Researcher: The target is an aspartyl protease from Pedobacter: MRPISIPLILISLQDDGFHLLVEIVVFGQKLFAVVDTGASRSVFDKTFVKEHLKELEHSEETQATTLFSTSSTLQAIIPTIKIGSLVLKDYETVALDLETVNQAYENLGHPPIIGILGSDLLLKYQAVINYKKMKLYLYR

The starting binder is a nanobody, numbered sequentially along its chain: QLQLVESGGGLVQAGGSMRLSCAASGSISGYPVGWHRQAPGKQRELVAAILLDATNYDDSVKGRFTISRDNTKNTVYLQMNSLKVEDTAVYYCARAKSPLGPPGYWGQGTQVTVSS

A model of the two together, with the target as the first chain:
Amino acid sequence: MRPISIPLILISLQDDGFHLLVEIVVFGQKLFAVVDTGASRSVFDKTFVKEHLKELEHSEETQATTLFSTSSTLQAIIPTIKIGSLVLKDYETVALDLETVNQAYENLGHPPIIGILGSDLLLKYQAVINYKKMKLYLYR
Amino acid sequence: QLQLVESGGGLVQAGGSMRLSCAASGSISGYPVGWHRQAPGKQRELVAAILLDATNYDDSVKGRFTISRDNTKNTVYLQMNSLKVEDTAVYYCARAKSPLGPPGYWGQGTQVTVSS
Repeated sequence: MRPISIPLILISLQDDGFHLLVEIVVFGQKLFAVVDTGASRSVFDKTFVKEHLKELEHSEETQATTLFSTSSTLQAIIPTIKIGSLVLKDYETVALDLETVNQAYENLGHPPIIGILGSDLLLKYQAVINYKKMKLYLYR
Repeated sequence: QLQLVESGGGLVQAGGSMRLSCAASGSISGYPVGWHRQAPGKQRELVAAILLDATNYDDSVKGRFTISRDNTKNTVYLQMNSLKVEDTAVYYCARAKSPLGPPGYWGQGTQVTVSS
């Protein structure tokens, strides 16, 4: 079966660090997410989620431990997420404040992110991070 | 294994200042790093965090605490000014496991005691 192939965008941080971005579609908008194999859960920006889901679902505030936000988190259901040709419907996720990450990116001239794709999603779709081709492969 | 060692804690009078340091045995570049604190009977809470040059602070310390880092020394600092008795806690340095992951490496902690 052919995988879904999505371009990876490598962004350079100060010193020797790099992050990997992919384009996704959420609420009909083409936005970026970071691919992070060390994040246990995929997350989305709390402000963005609240702006688009305020009238369509209930959400529940919880606390999660992060090193970039002191704000509480929300649990939410996102109606549709598209990653290439992969369509995720009624995606259960955690929303947390990504302002610190996006400020760091902006200071370096990088685009903002709306989410972090973590190991829960990457494992479910048998992700392959191909640094040679700069592609993310997902298998449905 | 990355090791983090805090220093600079101790006893200080209310209204005073103190600077904490966190020396890492390896690179902190490209990772979120921050300070947590745990007061007696309370849960550990994030106080300040830094990613590259972007910072985030708990509301209780905004304007009084400043986090900074020196990647060439693999060291993170917390400057604490206008200290209050409520700031009394064990302060822990942490670095994320991955570029945007949860805290995965913790220091042993340093006690800060603010007396009235």

Modeller: Every structure and outcome here comes from a prediction, not a measurement.

Researcher: What does G30L+P102H do to the binder?

Modeller: Computed binding goes down sharply. Originally, Gly30 in CDR1 grazes target His19, and Pro102 in CDR3 grazes target Gly38 and Thr65. The mutant cannot be placed reliably. Added bulk may be the trouble, but neither replacement can be blamed alone. The starting design remains the reference, the best so far.

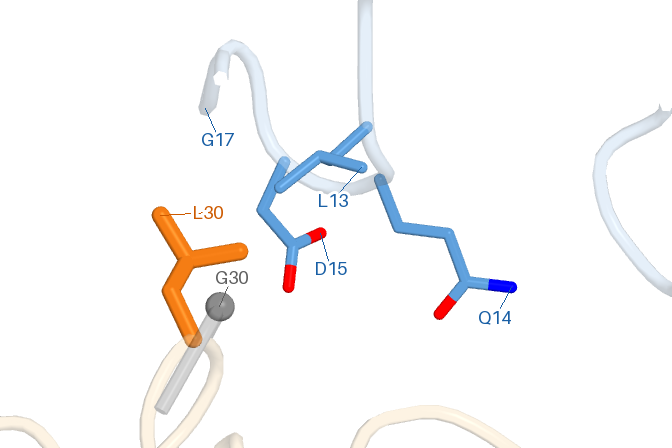
G30L is shown with target Leu13, Gln14, Asp15 and Gly17, the old side chain in gray, the new in orange and the target in blue. Only one of the repeated predictions is pictured each time, with dashes for its possible hydrogen bonds; the text follows the consensus of the predictions, so the two can differ.

Researcher: And S29V+G101A?

Modeller: The calculation strongly disfavors it and finds no dependable binding mode. In the reference, CDR1's Ser29 skims target Asp15 and Asp16, while the backbone of CDR3's Gly101 hydrogen-bonds to target Asp36. That bond may need glycine's flexibility, though this pair cannot establish it.

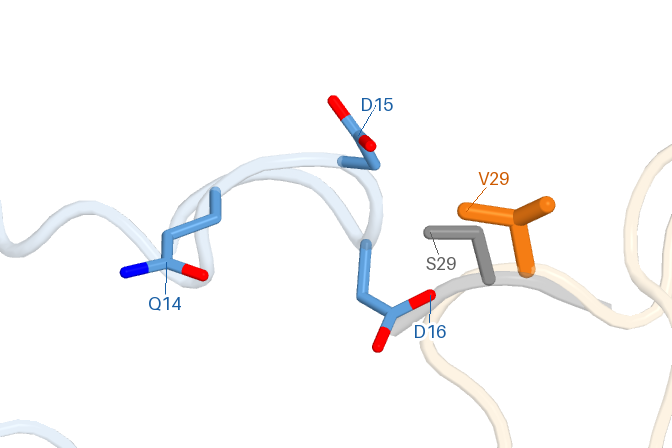
S29V is shown with target Gln14, Asp15 and Asp16.

Researcher: What about A96S, in CDR3?

Modeller: It comes out ahead in the prediction and becomes the reference. Alanine and serine both only brush target Leu67. Elsewhere, binder Pro99 gains packing against target Asp36, and binder Asp53 loses packing against target Asn107. These contacts don't clearly explain the gain.

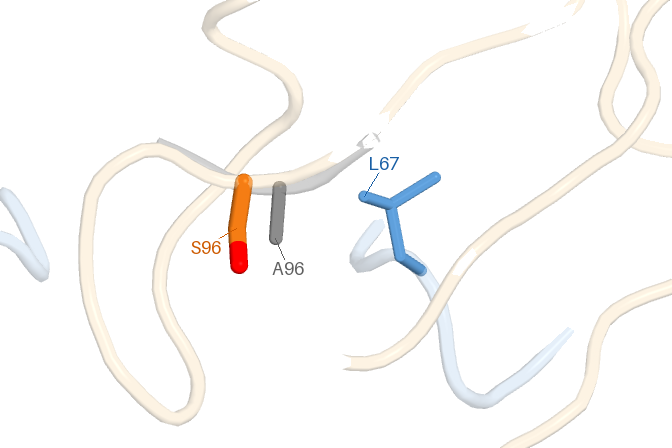
A96S is shown with target Leu67.

Researcher: How does D58T, in CDR2, fare?

Modeller: Computed binding goes down. Aspartate rests against target Thr70, whereas the branched, neutral threonine hardly reaches it. Hydrogen bonds from binder Ser29 to target Asp15 and binder Asn56 to target Thr70 also disappear.

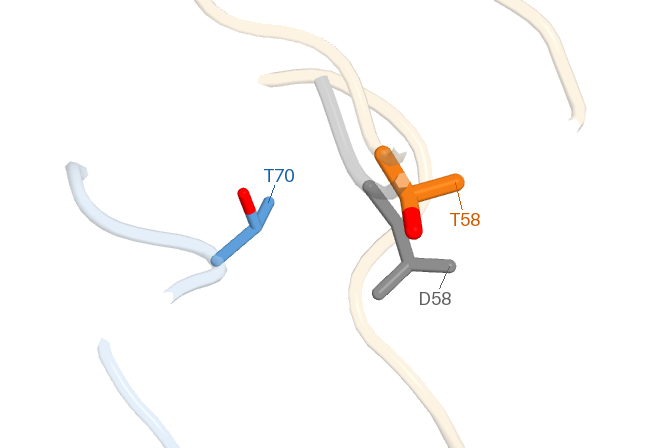
D58T is shown with target Thr70.

Researcher: And D58S?

Modeller: That mutant falls far behind in the prediction. Serine has no lasting target contact. Binder Pro32, Leu46 and Ala49 gain packing on target Phe68, but binder Ser29, Gly30 and Ala54 lose contacts with target Asp15, His19 and Thr100, respectively. Both replacements suggest that Asp58 helps position the binder through Thr70, and it stays.

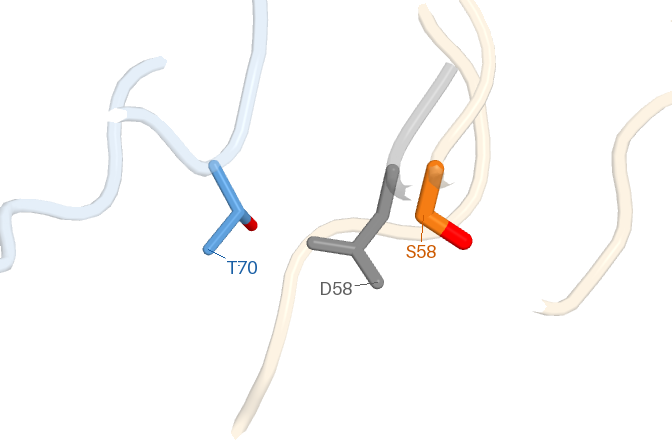
D58S is shown with target Thr70.

Researcher: What happens with L100I+G101F in CDR3?

Modeller: Computed binding drops steeply, leaving no trustworthy placement. In the reference, Leu100 nestles among target His19, Val34, Phe68, Val101 and Ile116, and the backbones of both binder residues hydrogen-bond to target Asp36. Altered branching in this largely hydrophobic pocket, or a ring in place of glycine, could spoil the fit.

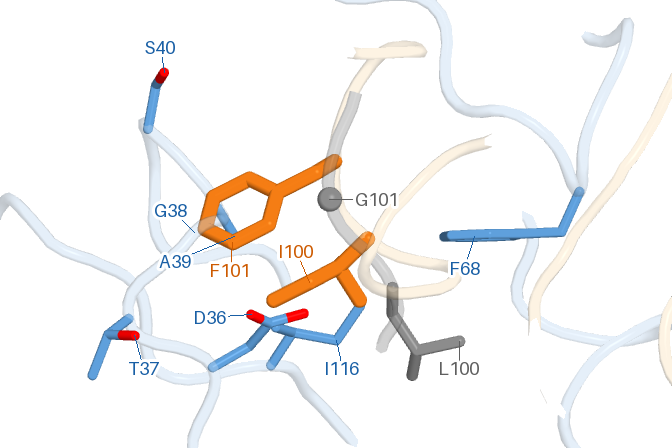
L100I+G101F is laid onto the earlier design's pose, with target Asp36, Gly38, Phe68 and Ile116 among the residues drawn.

Researcher: And next door, P99N?

Modeller: Computed binding is essentially unchanged, so the reference keeps Pro99. Proline lies against target His19 and Asp36. Asparagine retains the His19 contact and hydrogen-bonds to the backbone of target Phe18, but binder Gly30 loses its backbone bond to His19. The gains and losses may cancel.

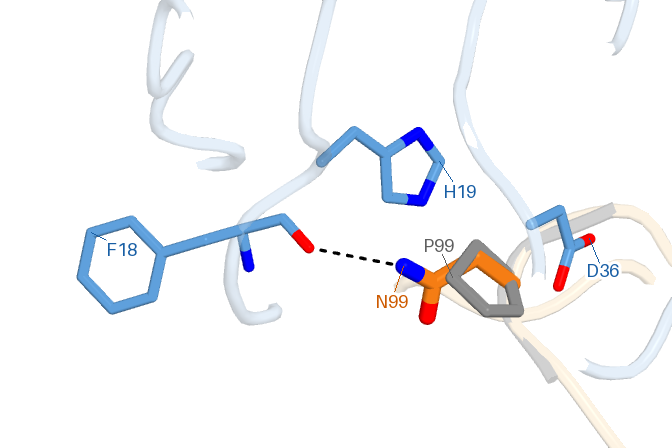
P99N is shown with target Phe18, His19 and Asp36.

Researcher: What does Y57D+R95I do?

Modeller: It is heavily disfavored by the calculation, and its position on the target is uncertain. Tyr57 in CDR2 normally bonds to target Thr70 through its backbone, and Arg95 in CDR3 only grazes target Leu67. Their side chains may support the nanobody's own structure, but their effects aren't separated.

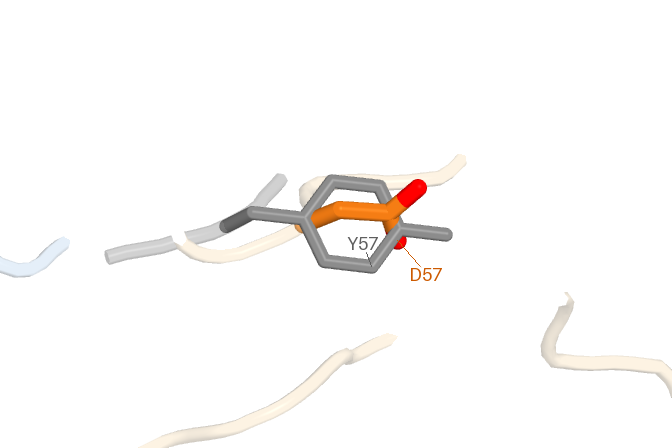
Y57D is shown, with no target residue close enough to draw.

Researcher: How about P103Q, in CDR3?

Modeller: The prediction puts it far behind. Proline sits against target Leu67, which glutamine scarcely touches. Binder Pro32 shifts from Leu67 to target Phe68 as binder His36 meets Leu67. Binder Ser29 switches its bond from target Asp15 to Asp16, and binder Gly30 loses its bond to target His19. A polar side chain probably covers the hydrophobic Leu67 poorly.

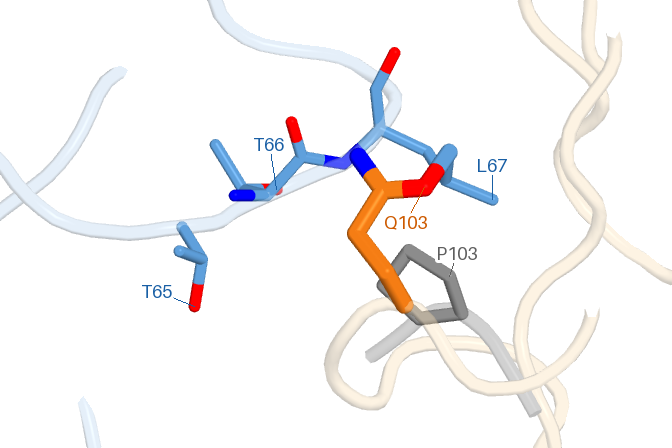
P103Q is shown with target Thr65, Thr66 and Leu67.

Researcher: And P32L+L52V, spanning CDR1 and CDR2?

Modeller: Computed binding goes up, and both replacements join Ser96 in the reference. Leu32 reaches target Phe68 as well as the Leu67 that proline touches. Val52 keeps leucine's contacts with target Leu13 and Leu108 and adds Gln14. Binder Leu46 also meets target Ser69, although binder Asn56 and Tyr57 lose their bonds to target Thr70. Broader nonpolar packing may explain the gain, but this mutant cannot divide the credit.

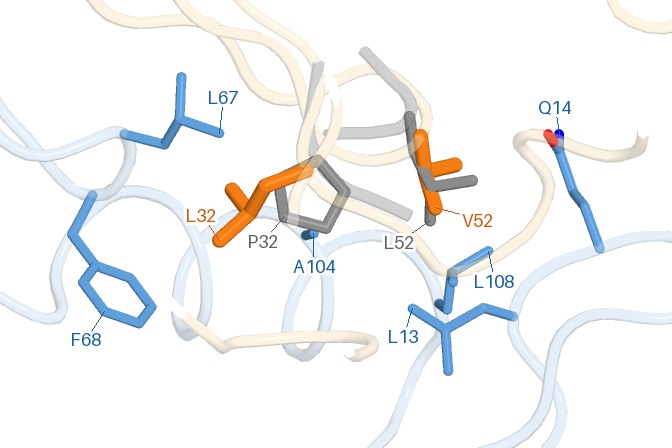
P32L+L52V is shown with target Leu13, Gln14, Leu67, Phe68, Ala104 and Leu108.

Researcher: What about V33M, in CDR1?

Modeller: It comes out behind in the prediction. Neither valine nor methionine holds a contact with the target, so the interface offers no explanation. The longer side chain might disturb the nanobody's internal packing.

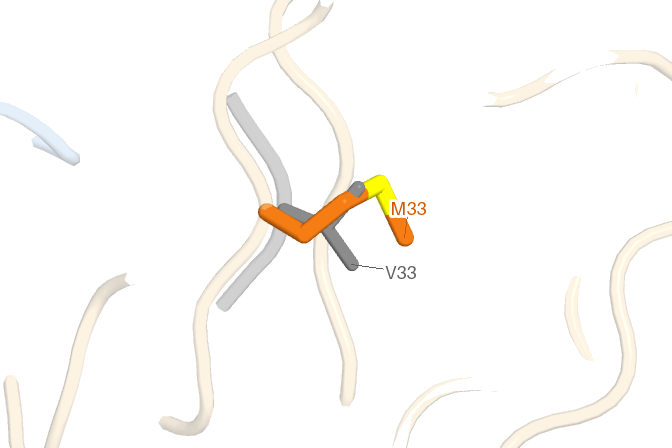
V33M is shown, with no target residue near enough to draw.

Researcher: How does A54S+S98Y fare?

Modeller: Computed binding goes down a long way. In CDR2, Ala54 fits against Thr100, Gln103 and Ala104 of a target helix; serine bonds to the backbone of Thr100 and Ala104 but loses the Thr100 packing. In CDR3, Tyr98 still touches target Gly38 but lacks serine's hydrogen bond to target Asp36. Binder Leu32 also trades target Leu67 for Thr100. Either replacement could be responsible, and the new hydrogen bonds apparently don't compensate.

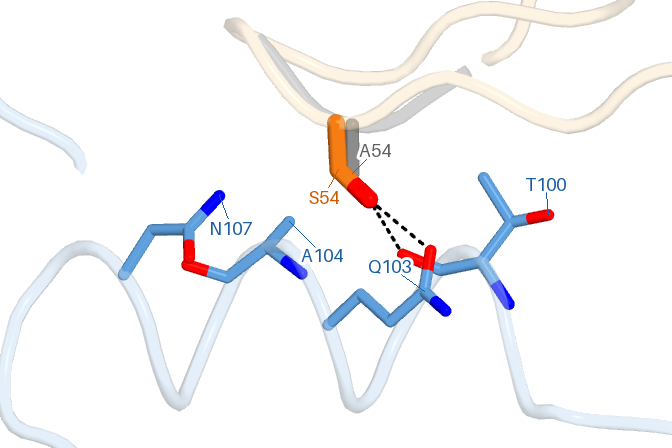
A54S is shown with target Thr100, Gln103, Ala104 and Asn107.

Researcher: And A54V by itself?

Modeller: The calculation strongly disfavors it. Valine touches the same helix residues as alanine. Binder Val52 gains target Ala104 and binder Asn71 bonds to target Asp15, while binder Leu46 loses target Thr70. The extra bulk may nudge the binder out of position, suggesting room for little beyond a methyl group.

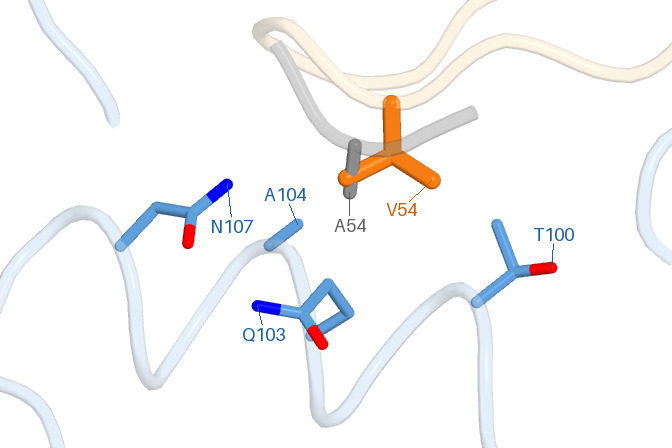
A54V is shown with target Thr100, Gln103, Ala104 and Asn107.

Researcher: What does P102D+P103I do in CDR3?

Modeller: It is favored by the calculation and becomes the reference. Just before this change, neither proline holds a steady target contact. Asp102 makes a backbone-to-backbone hydrogen bond with target Gly38, lies against Ala39 and Ser40, and bonds to Ser40's backbone and side chain. Ile103 covers target Thr65, Thr66 and Leu67. In the binder's framework, His36 gains a bond to Thr66's backbone and Trp106 meets Thr65. The pair seems to match polar and nonpolar side chains to suitable patches, though neither is tested alone.

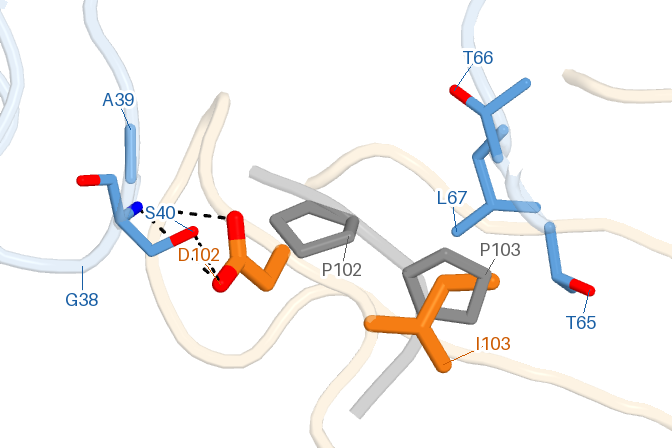
P102D+P103I is shown with target Gly38, Ala39, Ser40, Thr65, Thr66 and Leu67.

Researcher: And L32P, restoring the CDR1 proline?

Modeller: Computed binding goes down, so Leu32 stays. Proline keeps target Leu67 but loses Phe68. Binder His36 and Asn56 lose their bonds to the backbones of target Thr66 and Phe68, and binder Leu46 leaves target Ser69. This isolates a benefit of leucine, probably its reach across that target loop.

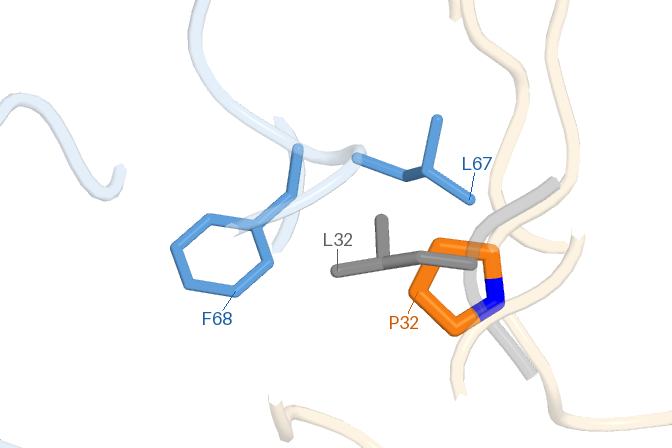
L32P is shown with target Leu67 and Phe68.

Researcher: Which design is best overall?

Modeller: The one carrying P32L+L52V+A96S+P102D+P103I, which comes out far ahead of the start in the prediction and has a confidently modelled interface: QLQLVESGGGLVQAGGSMRLSCAASGSISGYLVGWHRQAPGKQRELVAAILVDATNYDDSVKGRFTISRDNTKNTVYLQMNSLKVEDTAVYYCARSKSPLGDIGYWGQGTQVTVSS

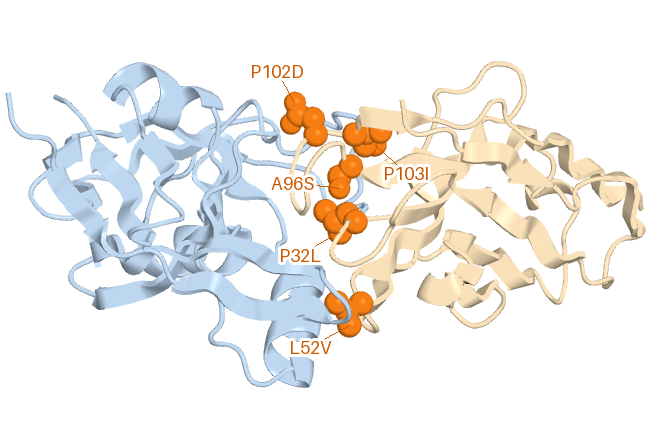
The whole final complex is shown with the target pale blue, the binder pale orange and side chains that differ from the start as orange spheres.

Researcher: What does this target want from a binder?

Modeller: The predictions favor hydrophobic cover for the target loop around Leu67 and Phe68, supplied by binder Leu32, Leu46 and Ile103, with binder Asp58 against target Thr70. In CDR3, they favor Leu100 in the hydrophobic pocket, with Ser98 and Asp102 hydrogen-bonding to the target loop from Asp36 to Ser40. Against the target helix around Ala104, they favor nonpolar Leu51 and Val52 beside a small Ala54 on the binder.

They disfavor valine at binder position 54, serine or threonine at 58, glutamine at 103, methionine at 33 and a return to proline at 32. Enlarging binder Gly30, Ser98 or Gly101 also looks risky, although that evidence comes only from paired replacements.